# Reading a nanobody interface on an ABM domain, one change at a time

The target is an ABM domain-containing protein from Pseudonocardiaceae, a family of bacteria. Its sequence may be one domain of the full protein.

Target sequence: MTTTETGVFRVLLEIDIGDTPPSDFFAAWDRMAATAGRAPGILAQSLNAHTRETGRYFVVSEWDTPEDFRAFSAGEAHEELAKALKALGRTVSMTGMRQVRTSPPADPEERP

The binder is a nanobody, a single antibody domain that grips its target mainly through three loops, and its residues are numbered here sequentially along the chain.

Starting binder sequence: EVQLVESGGGLVQAGGSLRLSCVASGITIGGIPMAWYRQPPGNERDWVATIWSSSTDYADSVKGRFTVSRDNAKNTLYLQMNSLEPEDTATYYCWDELDNIWGQGTLVTVSS

The site joins two surfaces of the target. Helices supply Phe69, Arg70, Ala74, Glu79, Ala82 and Lys86, while strands supply Phe9, Val11, Ser93, Met94 and Gly96. In the starting design, the binder's third loop did much of the work: Leu98 lay in the greasy part of the site, with Asp96 and Asp99 both paired with the target's Arg70. The first loop ran along the helix near Arg70 and Ala74, and the second reached Glu79, Ala82 and Lys86. Structures and outcomes alike were computed, not measured, so every effect below is a likely but unverified prediction. Each round altered the best design so far.

Round 1. The mutations were glycine 30 to leucine and glycine 31 to serine, both in the first loop. Gly30 had shared a backbone-to-backbone hydrogen bond with the target's Ala74, while Gly31 made only slight contact with Ser73, Ala74 and His78. For the binder in complex with the target, the Leu30/Ser31 variant was predicted to be a strongly affinity-reducing change, so the starting design stayed the best. The model gave no reliable placement for either new residue. Leucine's bulk, where glycine had no side chain, may have crowded the helix.

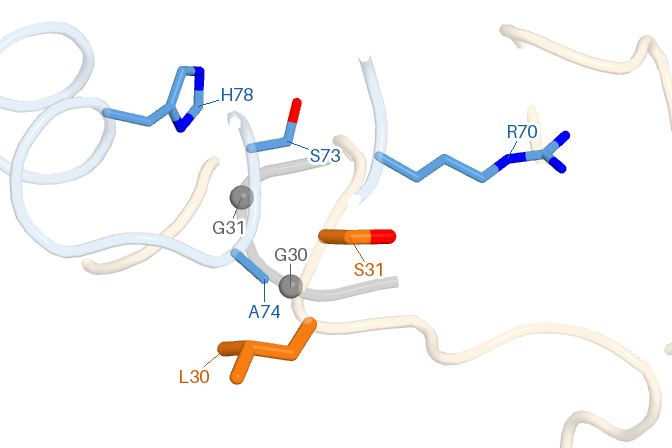
Glycine 30 to leucine and glycine 31 to serine, near the target's Arg70, Ser73, Ala74 and His78; old side chains are gray, new ones orange and target residues blue. These views use one predicted model apiece and draw its polar contacts as dashes; a bond that most other predictions lack is treated as absent in the text.

Round 2. The mutations were glycine 31 to arginine in the first loop and aspartate 96 to asparagine in the third. Gly31 had only grazed the target's helix; Asp96 had formed a salt bridge with the target's Arg70. The Arg31/Asn96 variant of the binder was predicted to lose much of its affinity, and the starting design was kept. No dependable contacts could be read for the new residues. Asparagine is close to aspartate in size but uncharged, so losing the charge opposite Arg70 is a plausible cause.

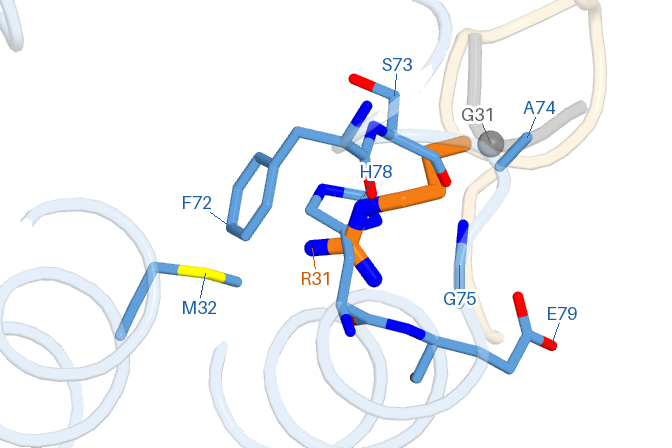
Glycine 31 to arginine, laid onto the earlier design's pose, with the target's Ser73, Ala74, His78 and Glu79 among the residues drawn.

Round 3. The mutations were proline 33 to valine in the first loop and tryptophan 52 to tyrosine in the second. Pro33 had rested against the target's Met94, and Trp52 against Ala82 and Lys86. What the Val33/Tyr52 variant did to binding, relative to the best design so far, was, by prediction, to reduce it greatly; the starting design remained in place. The modelled pose was too uncertain to show what replaced those contacts. Tyrosine is smaller and more polar than tryptophan, which may have cost greasy contact.

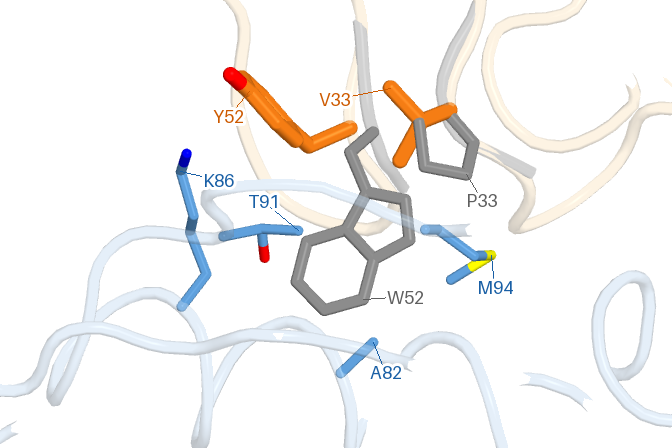
Proline 33 to valine and tryptophan 52 to tyrosine, laid onto the earlier design's pose, with the target's Ala82, Lys86, Thr91 and Met94.

Round 4. The mutations were isoleucine 32 to methionine and proline 33 to leucine, neighbors in the first loop. Ile32 had made only marginal contact with the target's Phe69, Arg70 and Ser73, and Pro33 had sat against Met94. For the binder in complex with the target, the Met32/Leu33 variant was predicted to be an affinity-enhancing change, and it became the best design so far. Met32 now lay firmly against Phe69, Arg70 and Ser73, while Leu33 kept Met94. Elsewhere, Trp52 gained His78 but lost Lys86, and Leu98 lost Arg70. Methionine's longer, flexible side chain probably helped it cover the helix, though the two mutations were not separated.

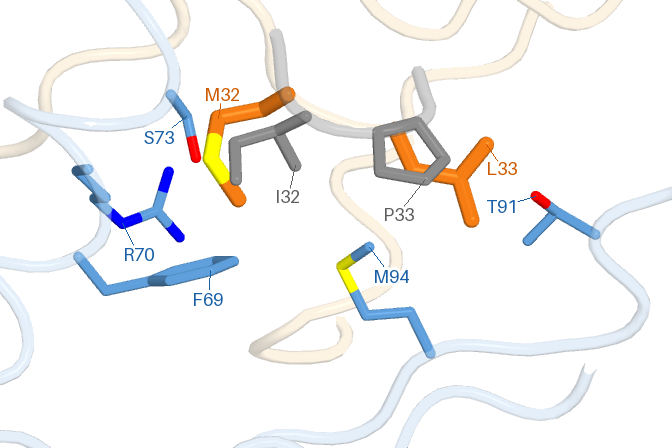
Isoleucine 32 to methionine and proline 33 to leucine, with the target's Phe69, Arg70, Ser73, Thr91 and Met94.

Round 5. The mutations were serine 53 to tyrosine in the second loop and leucine 98 to histidine in the third. Ser53 had hydrogen-bonded to the target's His78 and touched Glu79. Leu98 had nestled among Phe9, Val11, Phe69, Met94, Thr95 and Gly96, with a backbone-to-backbone hydrogen bond to Gly96. The Tyr53/His98 variant of the binder was predicted to lose affinity heavily, so the round 4 design was retained. The model could not place the new side chains with confidence. Histidine is more polar than leucine and so probably a poorer match for that greasy pocket.

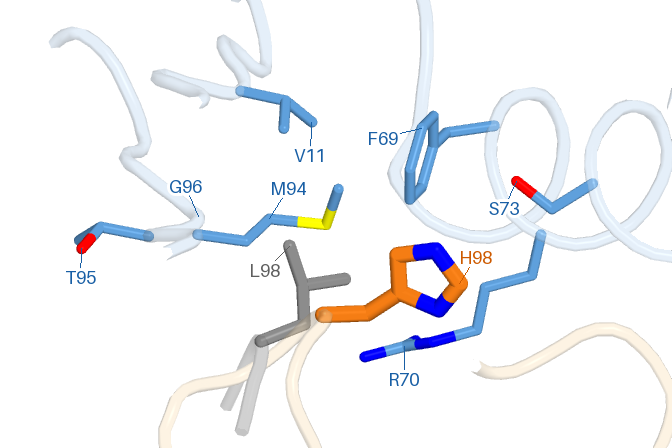
Leucine 98 to histidine, with the target's Val11, Phe69, Arg70, Met94 and Gly96 among the residues drawn.

Round 6. The mutations were tryptophan 52 to phenylalanine and aspartate 57 to lysine, both in the second loop. Trp52 had covered the target's Leu13, His78, Ala82, Leu85, Thr91 and Met94; Asp57 had come only loosely near Lys86. What the Phe52/Lys57 variant did to binding, relative to the best design so far, was, by prediction, to reduce it severely, and the round 4 design stood. Its new contacts were not reliably resolved. One likely problem is that Lys57 put a second positive charge near the target's Lys86.

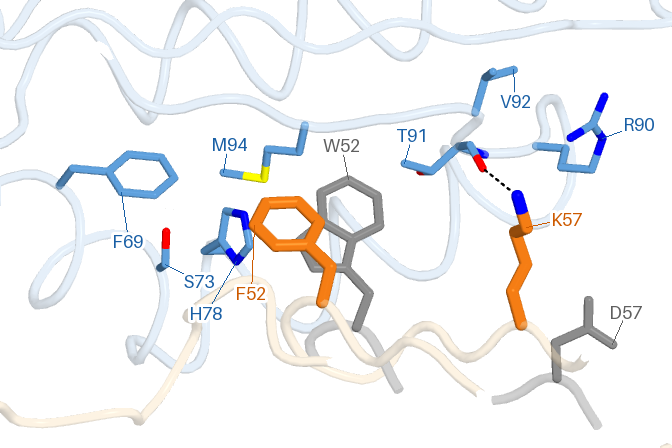
Tryptophan 52 to phenylalanine and aspartate 57 to lysine, with the target's His78, Arg90, Thr91, Val92 and Met94 among the residues drawn.

Round 7. The mutations were glycine 30 to arginine in the first loop and serine 53 to proline in the second. Gly30 had held its backbone-to-backbone hydrogen bond with the target's Ala74, and Ser53 had hydrogen-bonded to His78 while touching Glu79. For the binder in complex with the target, the Arg30/Pro53 variant was predicted to be a markedly affinity-reducing change; the round 4 design was still the one to beat. Neither replacement settled into a trustworthy position. A long, charged side chain may simply have been too large beside Ala74.

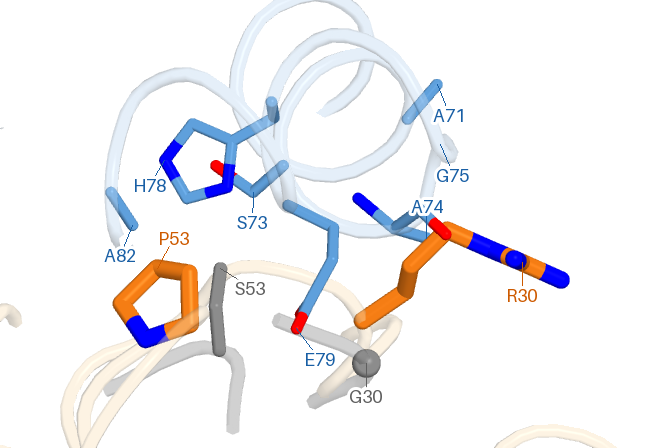
Glycine 30 to arginine and serine 53 to proline, laid onto the earlier design's pose, with the target's Ser73, Ala74, His78 and Glu79 among the residues drawn.

Round 8. The mutations were aspartate 57 to threonine in the second loop and aspartate 99 to glutamine in the third. Asp57 had only skirted the target's Lys86, whereas Asp99 had formed a salt bridge with Arg70. The Thr57/Gln99 variant of the binder was predicted to lose affinity by a wide margin, leaving the round 4 design in front. The model offered no firm view of the altered contacts. Glutamine is polar but neutral, so it could not restore the charge pairing with Arg70, a likely contributor.

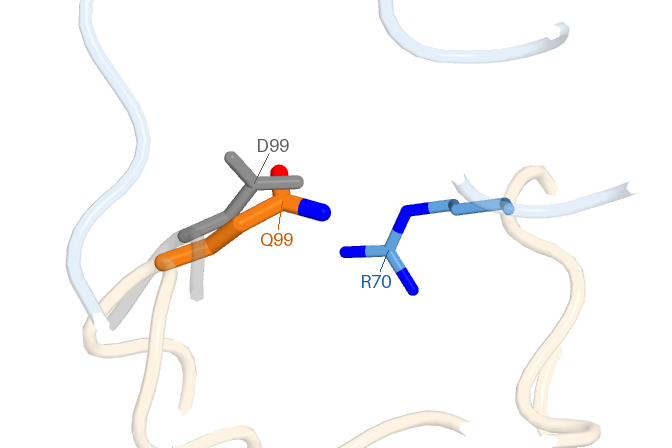
Aspartate 99 to glutamine, laid onto the earlier design's pose, with the target's Arg70.

Round 9. The mutations were serine 55 to threonine in the second loop and glutamate 97 to glutamine in the third. Ser55 had lain against the target's Lys86, and the side chain of Glu97 had hydrogen-bonded to the backbone of Met94. What the Thr55/Gln97 variant did to binding, relative to the best design so far, was, by prediction, to improve it, and this design was carried forward. Thr55 reached Ala82, Lys83 and Lys86; Gln97 kept its hydrogen bond and also touched Ser93. Leu98 regained contact with Arg70. Threonine's extra methyl group may account for the wider contact in the second loop, but the pair was tested only together.

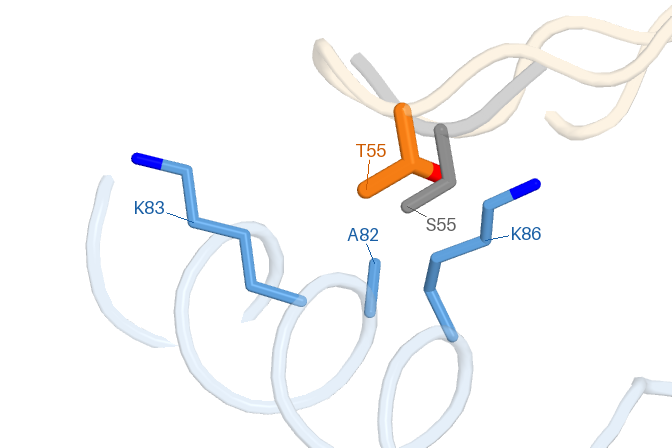
Serine 55 to threonine, with the target's Ala82, Lys83 and Lys86.

Round 10. The mutations were serine 53 to glycine and aspartate 57 to tryptophan, both in the second loop. Ser53 had hydrogen-bonded to the target's His78 and touched Glu79, and Asp57 now held a salt bridge with Lys86. For the binder in complex with the target, the Gly53/Trp57 variant was predicted to be an affinity-enhancing change, and it became the best design so far. Gly53 held His78 through its own backbone. Trp57 covered Lys86 and Thr91, and its side chain hydrogen-bonded to the backbone of Arg90. Met32 and Leu33 gained strand or helix contacts, while Trp52 and Thr55 gave up a few. Tryptophan's broad surface may have more than repaid the lost salt bridge, though glycine's share is unknown.

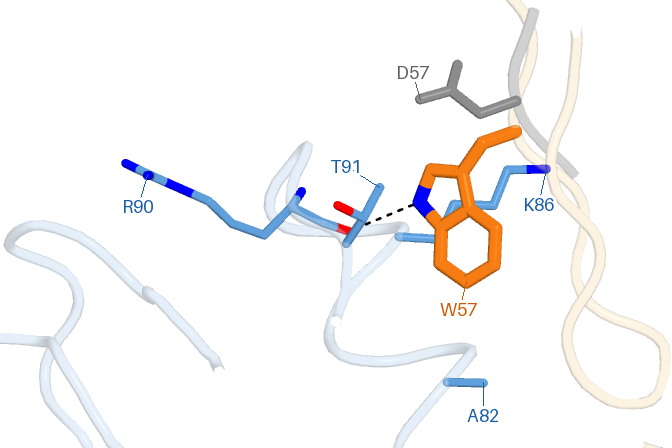
Aspartate 57 to tryptophan, with the target's Ala82, Lys86, Arg90 and Thr91.

Round 11. The mutations were tryptophan 52 to methionine in the second loop and glutamine 97 to methionine in the third. Trp52 had covered the target's Leu13, His78, Leu81, Ala82, Val92 and Met94; Gln97 had touched Ser93 and hydrogen-bonded to the backbone of Met94. The Met52/Met97 variant of the binder was predicted to lose a great deal of affinity, so the round 10 design was kept. The new arrangement was too uncertain to interpret in detail. Methionine cannot supply glutamine's side-chain hydrogen bond, which may be part of the loss.

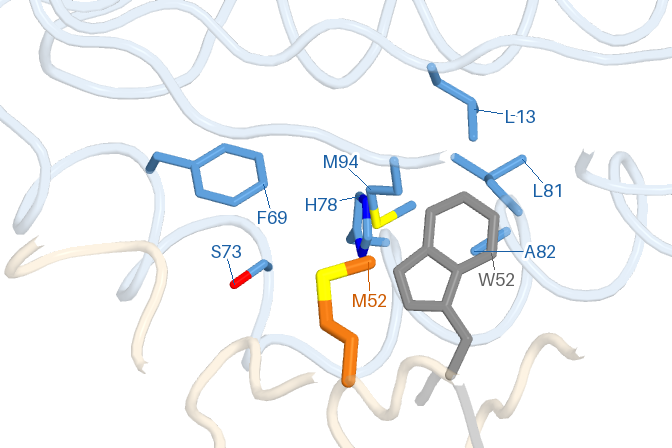
Tryptophan 52 to methionine, with the target's Leu13, His78, Leu81, Ala82 and Met94 among the residues drawn.

Round 12. The mutations were threonine 28 to arginine in the first loop and aspartate 96 to serine in the third. Thr28 had hydrogen-bonded through its backbone to the target's Arg70, and Asp96 had formed a salt bridge with the same residue. What the Arg28/Ser96 variant did to binding, relative to the best design so far, was, by prediction, to reduce it drastically; the round 10 design held its place. No secure contacts emerged for either residue. Together the mutations added a positive charge and removed a negative one near Arg70, a plausible source of repulsion.

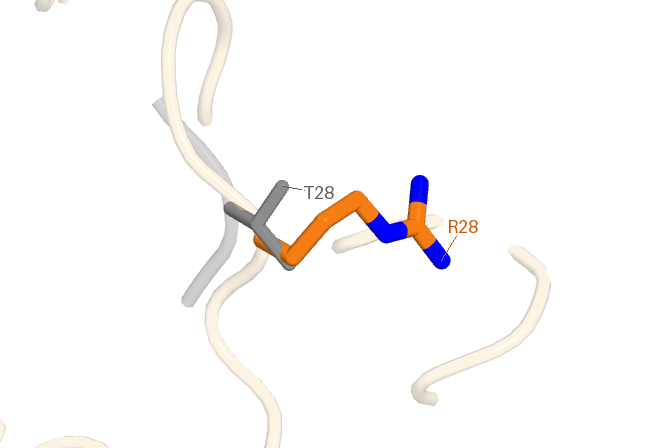
Threonine 28 to arginine, laid onto the earlier design's pose, where no target residue is close enough to be drawn.

Round 13. The mutations were glycine 53 to aspartate in the second loop and leucine 98 to aspartate in the third. Gly53 had made its backbone hydrogen bond to the target's His78. Leu98 had filled the space among Phe9, Val11, Phe69, Arg70, Met94 and Gly96, with its backbone-to-backbone bond to Gly96. For the binder in complex with the target, the Asp53/Asp98 variant was predicted to be a severely affinity-reducing change, and the round 10 design was retained. The model did not commit to a pose for the new residues. Placing a charge in a largely greasy pocket is the likeliest fault.

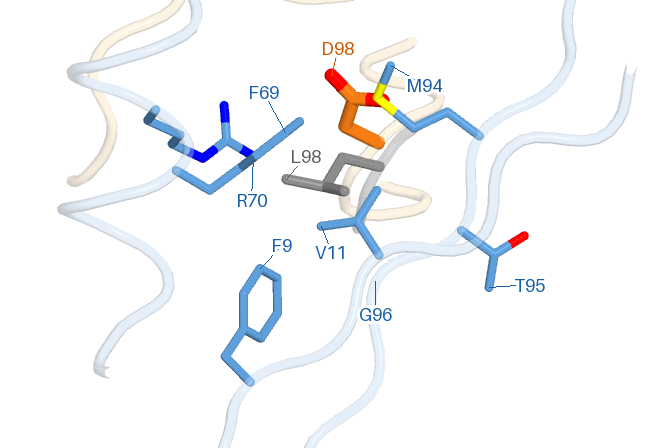
Leucine 98 to aspartate, laid onto the earlier design's pose, with the target's Phe9, Val11, Phe69, Met94 and Gly96 among the residues drawn.

Round 14. The mutations were glycine 30 to serine and methionine 32 to phenylalanine, both in the first loop. Gly30 had by then made only light contact with the target's Arg70, Ser73 and Ala74, while Met32 had lain against Phe69, Arg70 and Ser73. The Ser30/Phe32 variant of the binder was predicted to lose affinity, though less drastically than in the round before, and the round 10 design stayed the best. Ser30 now touched Ala74 and Trp57 gained Ala82, but Phe32 kept only Arg70 and Ser73. Phenylalanine's stiffer ring may have adapted less well than methionine, costing the contact with Phe69.

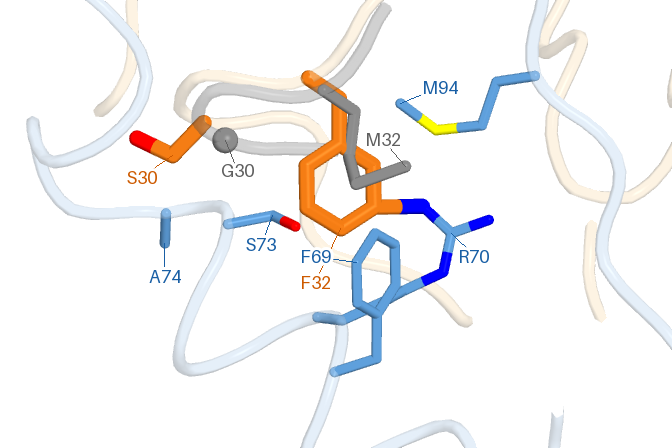
Glycine 30 to serine and methionine 32 to phenylalanine, with the target's Phe69, Arg70, Ser73, Ala74 and Met94.

Round 15. The mutations were methionine 32 to glycine in the first loop and serine 54 to aspartate in the second. Met32 had covered the target's Phe69, Arg70 and Ser73; Ser54 had hydrogen-bonded to Glu79 through both its backbone and its side chain. What the Gly32/Asp54 variant did to binding, relative to the best design so far, was, by prediction, to reduce it greatly, so the round 10 design went on unchanged. Gly32 scarcely met Ser73, and Trp52 lost Leu13. Asp54 kept the backbone bond but set a negative charge close to Glu79. Lost greasy cover and repulsion between like charges probably both contributed.

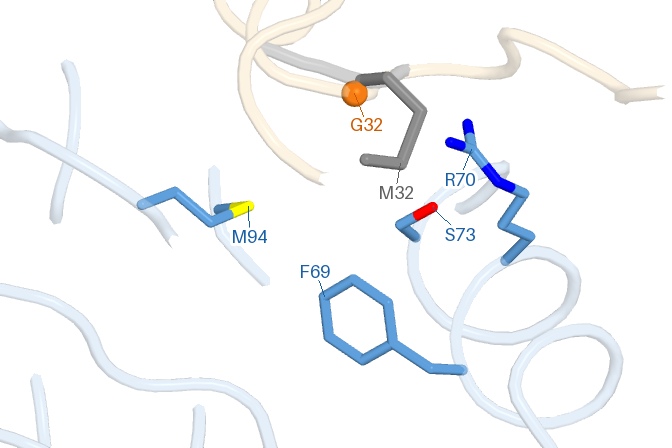
Methionine 32 to glycine, with the target's Phe69, Arg70, Ser73 and Met94.

Round 16. The mutations were glycine 53 to lysine in the second loop and aspartate 99 to glutamate in the third. Gly53 had offered its backbone hydrogen bond to the target's His78, and Asp99 its salt bridge to Arg70. For the binder in complex with the target, the Lys53/Glu99 variant was predicted to be a heavily affinity-reducing change, and the round 10 design remained the best. Yet Lys53 gained a salt bridge with Glu79, hydrogen bonds to His78 and the backbone of Ser73, and contact with Ala82, while Glu99 still paired with Arg70. Met32, Leu33 and Trp52 each lost one contact. Those small losses hardly explain so large a drop, and the cause stays open.

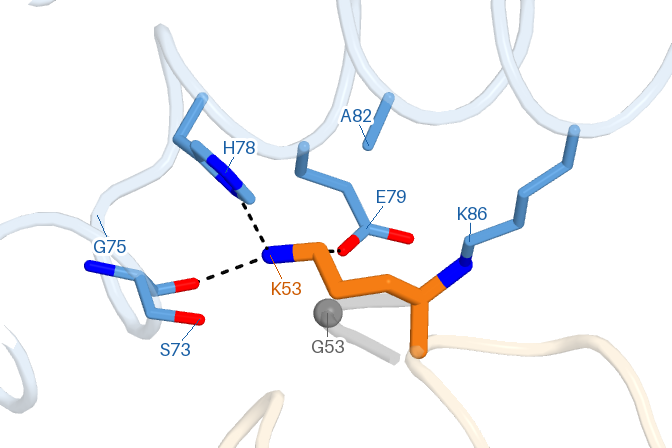
Glycine 53 to lysine, with the target's Ser73, His78, Glu79, Ala82 and Lys86 among the residues drawn.

The best design overall was the one from round 10, predicted to bind far better than the start. It carries methionine 32, leucine 33, glycine 53, threonine 55, tryptophan 57 and glutamine 97.

Final binder sequence: EVQLVESGGGLVQAGGSLRLSCVASGITIGGMLMAWYRQPPGNERDWVATIWGSTTWYADSVKGRFTVSRDNAKNTLYLQMNSLEPEDTATYYCWDQLDNIWGQGTLVTVSS

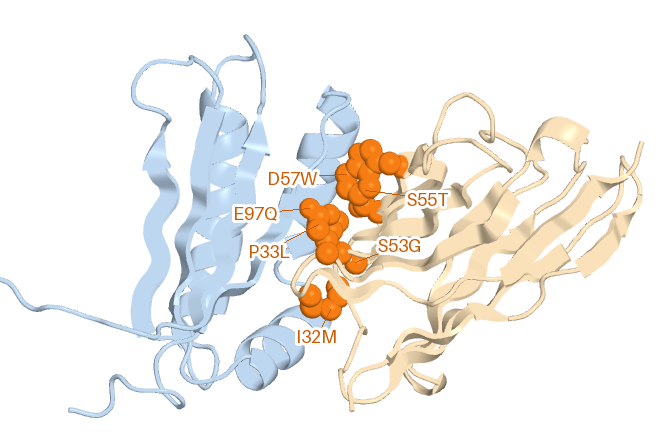
The whole final complex, with the target pale blue, the binder pale orange and the side chains that differ from the start shown as orange spheres.

What does this target want from a binder? The predictions favor a greasy center framed by well-placed charge. At position 98, leucine suits the pocket formed by the target's Phe9, Val11, Phe69 and Met94; both variants with a polar or charged residue there fell sharply. At position 52, tryptophan bridges helix and strands, and no variant with tyrosine, phenylalanine or methionine held up. At position 32, methionine looks better than phenylalanine or glycine for covering Phe69, Arg70 and Ser73, and leucine at 33 appears to suit Met94.

The target's Arg70 calls for negative charge. Aspartates at 96 and 99 are favored, and neutral replacements accompanied large losses. Glutamate at 99 kept the salt bridge, yet its variant still fell, for reasons the contacts leave unclear. Near Lys86, a broad tryptophan at 57 and threonine at 55 are favored, while lysine at 57 is best avoided. Glutamine at 97 can touch Ser93 and hydrogen-bond to the backbone of Met94.

Small residues seem best where the loops run close to the helix: glycine at 30 and 53, and probably glycine at 31. Serine at 54 suits Glu79 better than another negative charge. Extra contacts alone are no guarantee, as lysine 53 showed. Nearly all these lessons come from paired mutations, so the share owed to each position remains uncertain, and only experiment can show whether any of these designs binds.